Target, the FDX-ACB domain of the phenylalanine--tRNA ligase beta subunit from Mycoplasmoides gallisepticum: DHYQEVTRDITFQLKNEVDFNSFINVINSFNKLSKWEIISIFDATNQIDTNKTYQPTKYTVRCYLKQGDKTYTTKEINQIFDELIDLMKTKQILI

Starting binder, a nanobody: QVQLQESGGGLVQAGGSLRLSCAASGNTSSIRFMGWYRQAPGKEREFVAAISRDGQTIYADSVKGRFTISRDNAKNTVYLQMNSLKPEDTAVYYCASLGGTYWGQGTQVTVSS

Backbone model:
Amino acid sequence: DHYQEVTRDITFQLKNEVDFNSFINVINSFNKLSKWEIISIFDATNQIDTNKTYQPTKYTVRCYLKQGDKTYTTKEINQIFDELIDLMKTKQILI
Amino acid sequence: QVQLQESGGGLVQAGGSLRLSCAASGNTSSIRFMGWYRQAPGKEREFVAAISRDGQTIYADSVKGRFTISRDNAKNTVYLQMNSLKPEDTAVYYCASLGGTYWGQGTQVTVSS
């Protein structure tokens, strides 16, 4: 009874000072998703540096769009995810 | 469908420890990260910790170094070892899939000073 579920994977790095709760709060505030899930986490190899070199962890998140009354066009889908990325940048959580 | 059942909550003095368990049943193959959220009275629900089937972990900054999440894949069970508890950790703790699709009923943790 539902339309085909629309998904898109986004990959990003969080700023080192950002608590993961901040990411959770931002993505949950984006009301066009029905759900999301982390599908991978990647830790980069250390740099040649003295003591406290950290590489930002990369997260890949699968985002599922809420069902609407119609099938989304590709343009509409792209605009929705541009909006999500812009929100995360505005909240200063992405590198 | 998926059912999540928490256990292990209770009353403990500050500095003490508790271990929460979350047993998952049903069609759990779609849950990549399972873990814990908490909600104190009058506050918004907040993320605590999560663990993947492969053992990757994510922690909120407020609990890093004090809480340890682990899992037993054979039992479909996730554990939260909570050490060095503070009154600020008082909350209802919910087992949940990380994205919020499935939720347990919650278990009360109360840390007295």

The site centers on the target's strand residues Lys35 to Phe42, together with helical Phe20 and Ile24. Residues are numbered sequentially along each chain, not by an antibody scheme.

At the start, the binder's Phe33, Phe47, Ile58 and Leu98 lie against hydrophobic target side chains, including Phe20, Ile38 and Ile41. Its Arg32 pairs with target Glu37, while its Gln56 and Asp61 form hydrogen bonds near target Ile41 and Asp19, respectively. Every structure here, and every verdict on binding, comes from computation rather than measurement. Each candidate is made from the running best, initially the starting binder, and compared with it.

Q: Does Arg32→Tyr + Ile58→Phe leave predicted binding better or worse than the running best?

A: Far worse. In CDR1, Arg32 forms a salt bridge with target Glu37 and rests on Ile39, though it sits near the like-charged Arg62. In CDR2, Ile58 lies against target Phe20 and Ile41. With two aromatic replacements, the model finds no reliable placement for the binder. Crowding is plausible, but neither mutation can be singled out.

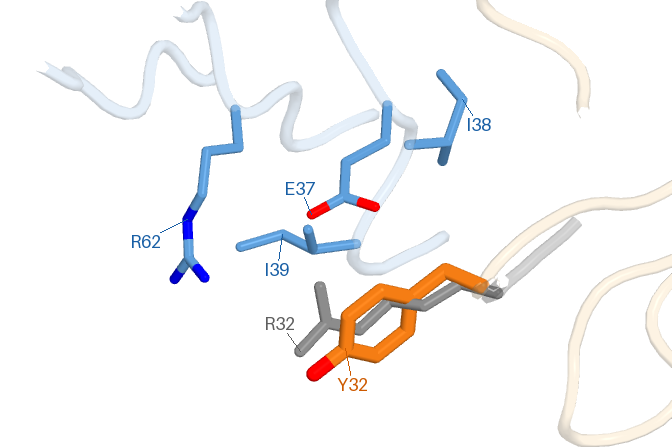
Arg32→Tyr, laid onto the earlier pose near target Glu37, Ile39 and Arg62, with the old side chain gray, the new one orange and target residues blue. In every panel, a dashed line is a polar contact in that particular model; some don't hold up in repeat predictions, and the text doesn't count them.

Q: In the computational model, does Leu98→Tyr + Gly99→Tyr tighten or loosen the complex?

A: It loosens the complex. In CDR3, Leu98 nestles among target Phe20, Trp36 and Ile38, whereas Tyr98 leans on Glu37 instead. Tyr99 only grazes the target, much as glycine does. The hydrophobic patch apparently loses its occupant with little in return.

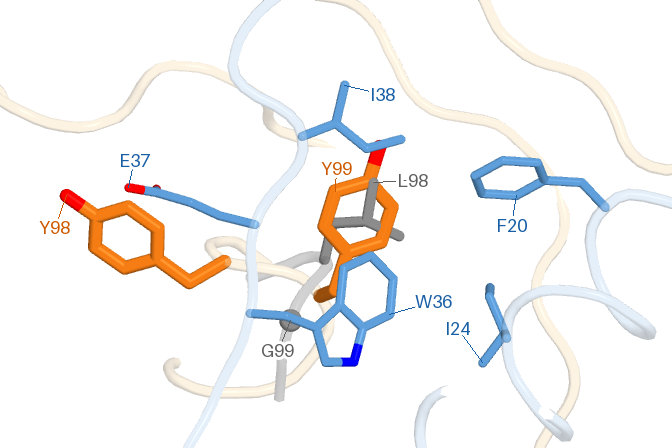
Leu98→Tyr + Gly99→Tyr, with target Phe20, Trp36, Glu37 and Ile38.

Q: May I ask whether Arg32→Glu + Phe33→Tyr reduces the binder's predicted hold?

A: Yes, the modelled hold is reduced. Glu32 gives up the salt bridge to target Glu37, which now shares its charge. In CDR1, Tyr33 keeps phenylalanine's contacts with target Ile38 and Ile41, and adds Ser40 and a hydrogen bond to the Ile41 backbone. CDR3 gains hydrogen bonds to target Glu37, but the binder's Leu98 leaves Trp36. The gains apparently fail to cover the losses.

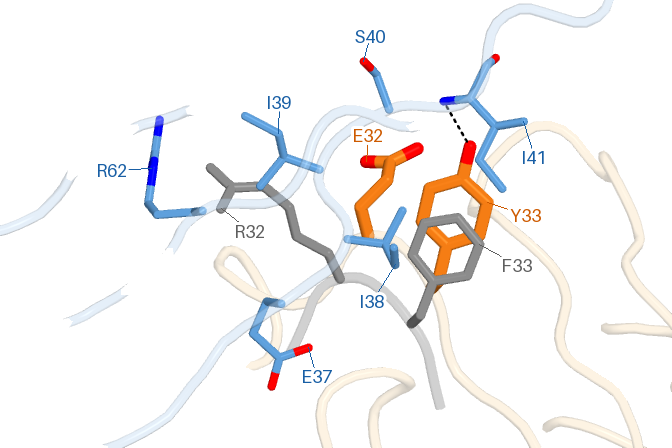
Arg32→Glu + Phe33→Tyr, with target Glu37 through Ile41 and Arg62.

Q: Is Thr101→Glu expected to compromise recognition of the target?

A: No, predicted recognition is about the same. Thr101, in CDR3, only brushes target Lys35, while the longer glutamate lies along it and forms a salt bridge. Meanwhile the binder's Gln56 stops resting on target Ile41. That loss, or the cost of pulling charges out of water, may offset the gain. The mutation is not kept.

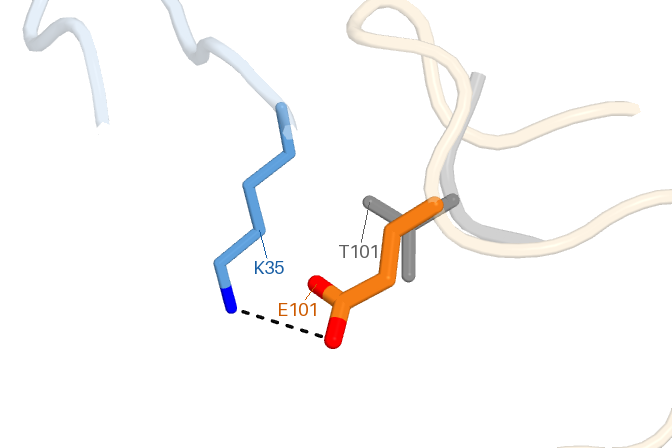
Thr101→Glu, with target Lys35.

Q: Does Ser30→Ile + Phe33→Tyr make the modelled association less stable?

A: Yes, it is predicted to be less stable. In CDR1, Ser30 skims target Glu37, and Ile30 finds no lasting partner. Tyr33 again bonds to the target's Ile41 backbone, and again CDR3 gains bonds to Glu37 while the binder's Leu98 leaves Trp36. The repetition suggests that tyrosine shifts the fit unfavorably, although it is never tested alone.

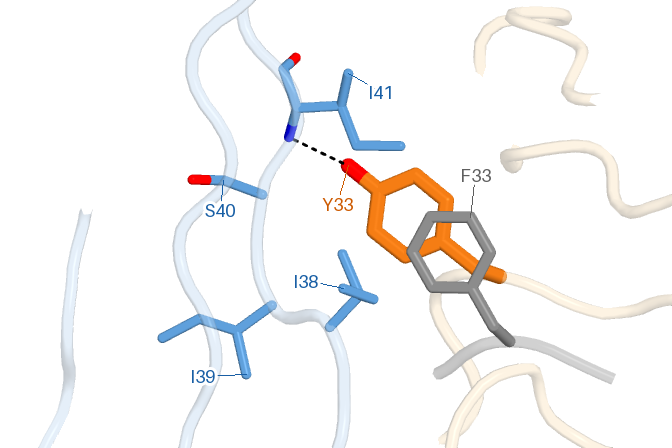
Phe33→Tyr, with target Ile38 through Ile41.

Q: Tell me whether Ile58→Leu + Thr101→Ser leaves predicted binding better or worse.

A: Far worse. The binder no longer settles into a dependable position. Ile58 sits against target Phe20 and Ile41, whereas Thr101 hardly reaches Lys35, so leucine's different branching is the more natural suspect. The pairing leaves that unproven.

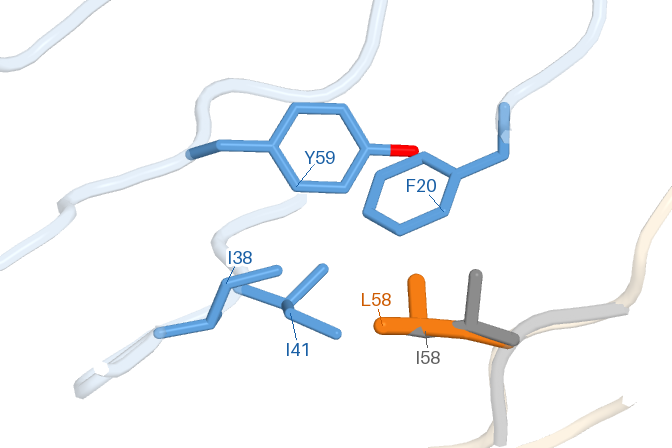
Ile58→Leu, with target Phe20, Ile38, Ile41 and Tyr59.

Q: In the model, does Gln56→Leu tighten or loosen the complex?

A: It loosens the complex greatly. Gln56, in CDR2, lies against target Ile41 and hydrogen-bonds to its backbone. Leucine cannot make that bond and keeps no consistent contact. Even beside a hydrophobic side chain, the exposed backbone seems to favor a polar partner.

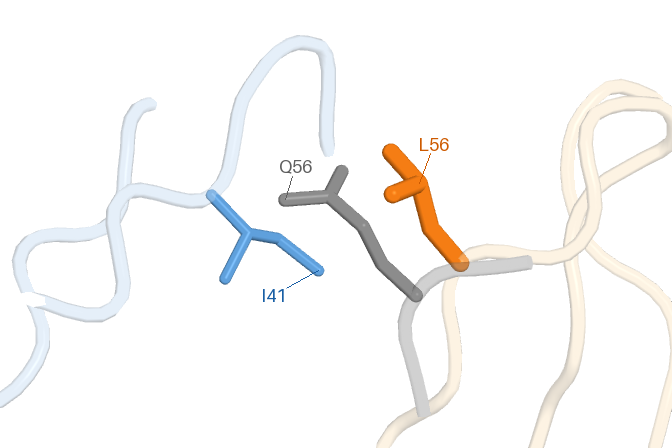
Gln56→Leu, with target Ile41.

Q: Does Thr101→Tyr reduce how well the binder is predicted to hold on?

A: No, the modelled hold becomes firmer. Where threonine only brushes target Lys35, tyrosine lies against it. Lysine has a long hydrocarbon stem, and an aromatic ring can plausibly cover it without burying a charge of its own. This candidate becomes the running best.

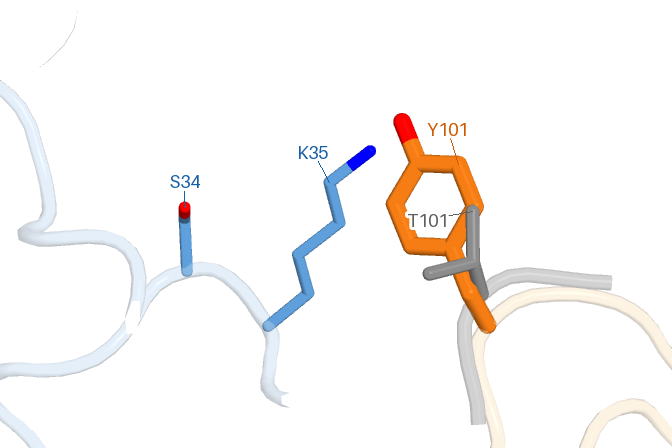
Thr101→Tyr, with target Ser34 and Lys35.

Q: Does Arg32→Asp compromise predicted recognition?

A: Yes, modelled recognition suffers. In the current running best, Arg32 rests on target Ile39, without its earlier salt bridge. The short aspartate loses that contact and merely grazes Ile38. Lost packing probably matters, as may a negative charge near target Glu37.

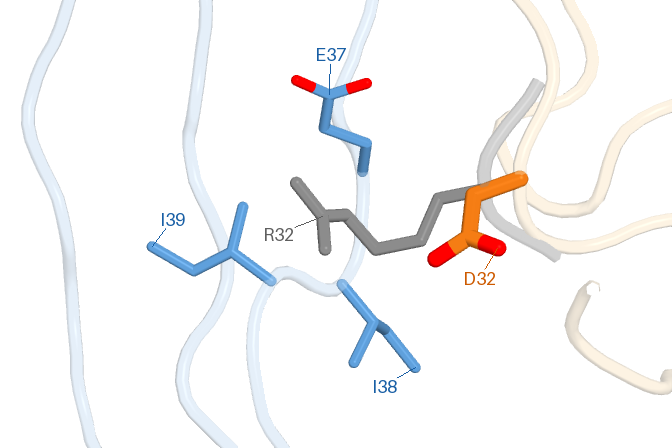
Arg32→Asp, with target Glu37, Ile38 and Ile39.

Q: Is Ser29→Gly + Arg32→Leu predicted to make the association less stable?

A: Yes, the modelled association weakens. The binder's position 29 has no regular target contact before or after, and Leu32 rests on target Ile39 just as arginine does. The contacts do not explain the result. Glycine might make CDR1 too flexible.

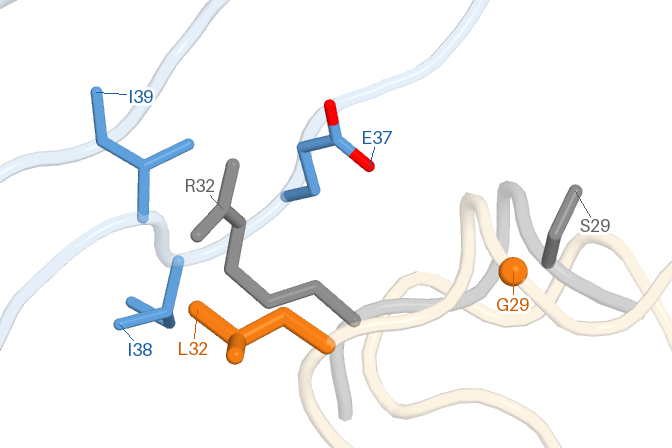
Ser29→Gly + Arg32→Leu, with target Glu37, Ile38 and Ile39.

Q: Does Arg32→Asp + Gln56→Asp leave predicted binding better or worse?

A: Far worse. Asp32 again loses target Ile39. Asp56 is shorter than glutamine and lacks its donor amide, and it loses both the backbone hydrogen bond and the close fit at target Ile41. Because Arg32→Asp alone costs less, the mutation at 56 probably adds damage.

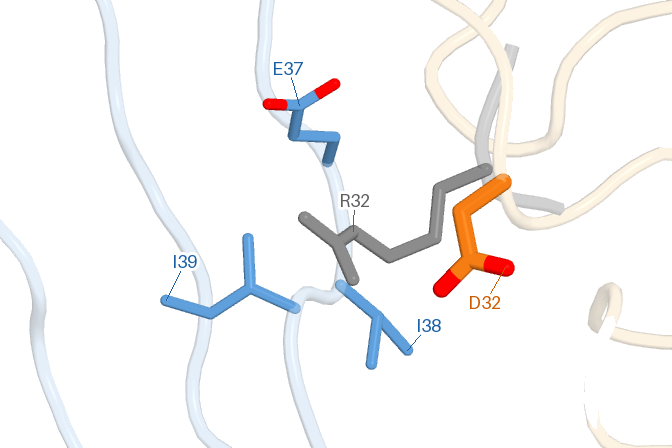
Arg32→Asp, with target Glu37, Ile38 and Ile39.

Q: In the model, does Thr57→Asp + Gly99→Leu tighten or loosen the complex?

A: It loosens the complex sharply, leaving no trustworthy binding geometry. Beforehand, Thr57 in CDR2 only skims target Ile41, and Gly99 skims Asn28 and Trp36. Such light contacts explain little, though either the new charge or the loss of glycine's backbone freedom could disturb a loop.

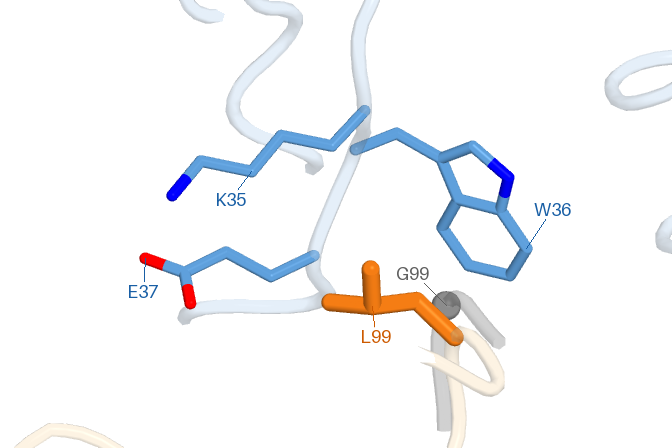
Gly99→Leu, with target Lys35, Trp36 and Glu37.

Q: May I ask whether Ser97→Asn + Leu98→Val reduces the predicted hold?

A: No, the modelled hold becomes firmer. In CDR3, Ser97 has no persistent partner, but Asn97 hydrogen-bonds to target Glu37. The smaller Val98 keeps leucine's contacts with target Phe20, Trp36 and Ile38. The pair seems to add a polar anchor while preserving the hydrophobic one, though the credit cannot be divided. Both mutations join Tyr101 in the running best.

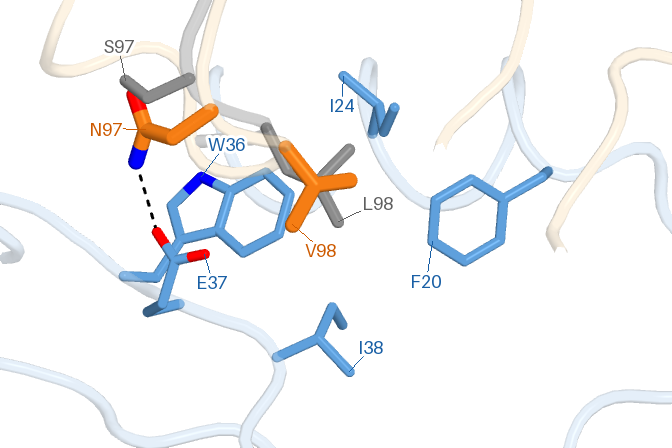
Ser97→Asn + Leu98→Val, with target Phe20, Trp36, Glu37 and Ile38.

Q: Is Tyr59→Asp + Gly99→Pro expected to compromise recognition?

A: Yes, predicted recognition is compromised. The binder's position 59, in CDR2, stays clear of the target either way. Gly99 now makes a backbone hydrogen bond to target Glu37, which proline, lacking an amide hydrogen, cannot donate. Asn97 loses its bond to Glu37 too. Pro99 does meet target Trp36, and Tyr101 bonds to that residue's backbone, but this appears insufficient.

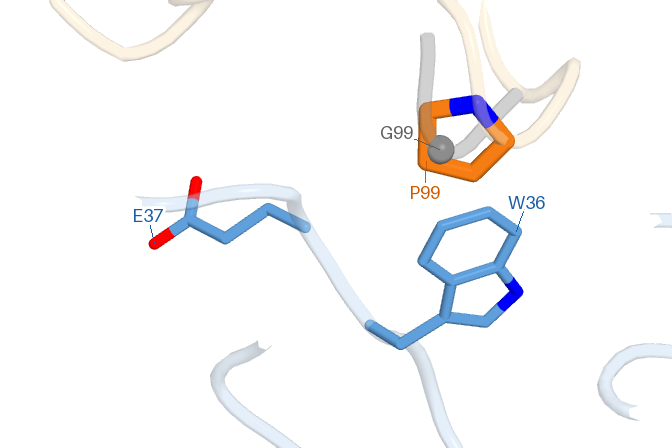
Gly99→Pro, with target Trp36 and Glu37.

Q: Does Phe33→Val + Ile58→Asn make the modelled association less stable?

A: No, predicted stability is about the same. Val33 keeps target Ile38 and Ile41 and adds Ile39. Asn58 keeps target Phe20 but trades Ile41 for a hydrogen bond to the target's Tyr59. The binder's Val98 and Tyr101 gain bonds to target Ile38 and Glu37, respectively, while Gln56 loses its bond to Ile41. The exchanges seem to balance, and neither mutation is kept.

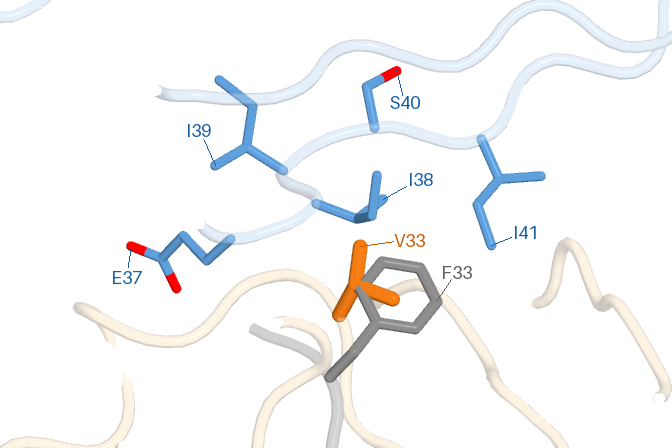
Phe33→Val, with target Glu37 through Ile41.

Q: Tell me whether Arg32→Pro + Tyr101→Glu leaves predicted binding better or worse.

A: Better. Pro32 keeps the contact with target Ile39, removes a positive charge near target Arg62 and may stiffen CDR1. Glu101 still lies along target Lys35 and adds a salt bridge. The binder's Phe33 also reaches target Ser40, and Asn97 settles against Glu37. Glutamate at 101 was neutral earlier, which hints at a role for proline, but the background differs. Both mutations enter the running best.

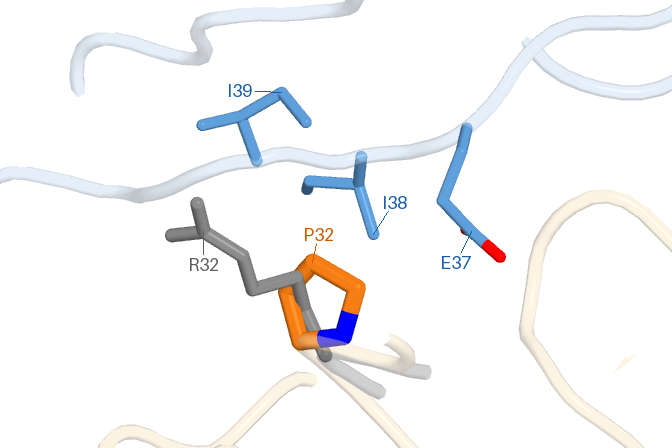
Arg32→Pro, with target Glu37, Ile38 and Ile39.

Q: In the model, does Val98→Leu + Glu101→Ser tighten or loosen the complex?

A: It loosens the complex. Leu98 meets the same target residues as valine, but the short Ser101 loses the salt bridge and scarcely reaches target Lys35. The binder's Asn97 and Gly99 engage target Glu37 less, and Phe33 leaves Ser40. Either mutation could contribute.

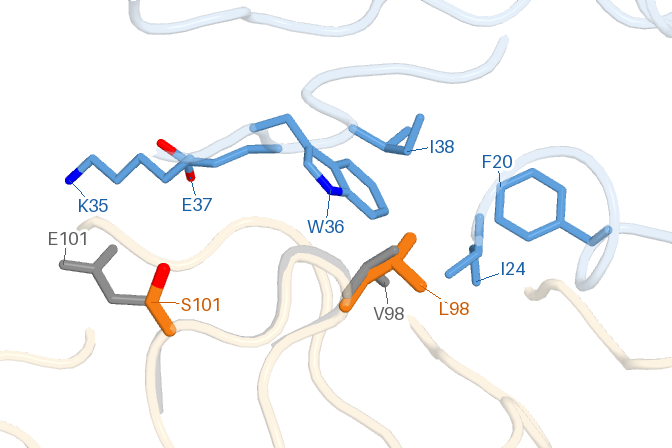
Val98→Leu + Glu101→Ser, with target Phe20, Lys35, Trp36, Glu37 and Ile38.

The overall best carries Arg32→Pro + Ser97→Asn + Leu98→Val + Thr101→Glu. It is predicted to bind far better than the start, with a confidently modelled interface.

Final binder: QVQLQESGGGLVQAGGSLRLSCAASGNTSSIPFMGWYRQAPGKEREFVAAISRDGQTIYADSVKGRFTISRDNAKNTVYLQMNSLKPEDTAVYYCANVGGEYWGQGTQVTVSS

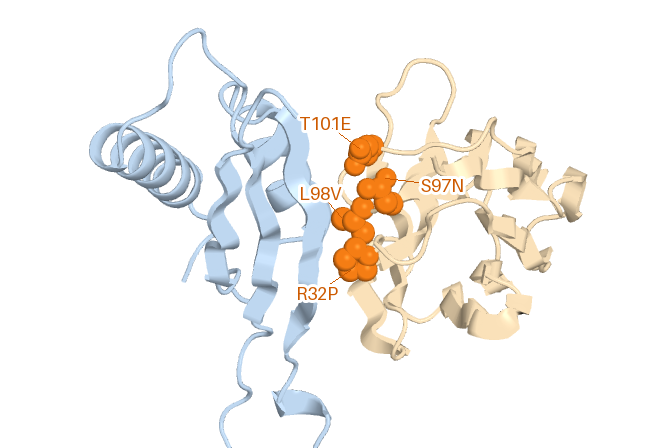
The final complex, with the target pale blue, the binder pale orange and side chains that differ from the start as orange spheres.

For this target, the predictions favor hydrophobic cover flanked by well-placed polar groups. The binder needs a compact aliphatic residue at 98 against target Phe20, Trp36 and Ile38. Its Phe33 and Ile58 cover target Ile41 and its surroundings, although valine and asparagine are tolerated there as a pair. Framework Tyr37 and Phe47 meet the target's helix, and Asp61 meets Asp19, but these positions are untested.

The favored polar partners are Gln56 for the target's Ile41 backbone, and Asn97 with the Gly99 backbone for target Glu37. Position 101 does best with a side chain long enough to lie along target Lys35, such as tyrosine or, alongside Pro32, glutamate. That proline covers target Ile39 without a charge.

The predictions argue against acids at 32 and leucine at 56. With less certainty, since these mutations come in pairs, they also disfavor aspartate at 56, tyrosine at 33 or 98, leucine or phenylalanine at 58, serine at 101, and replacing Gly99.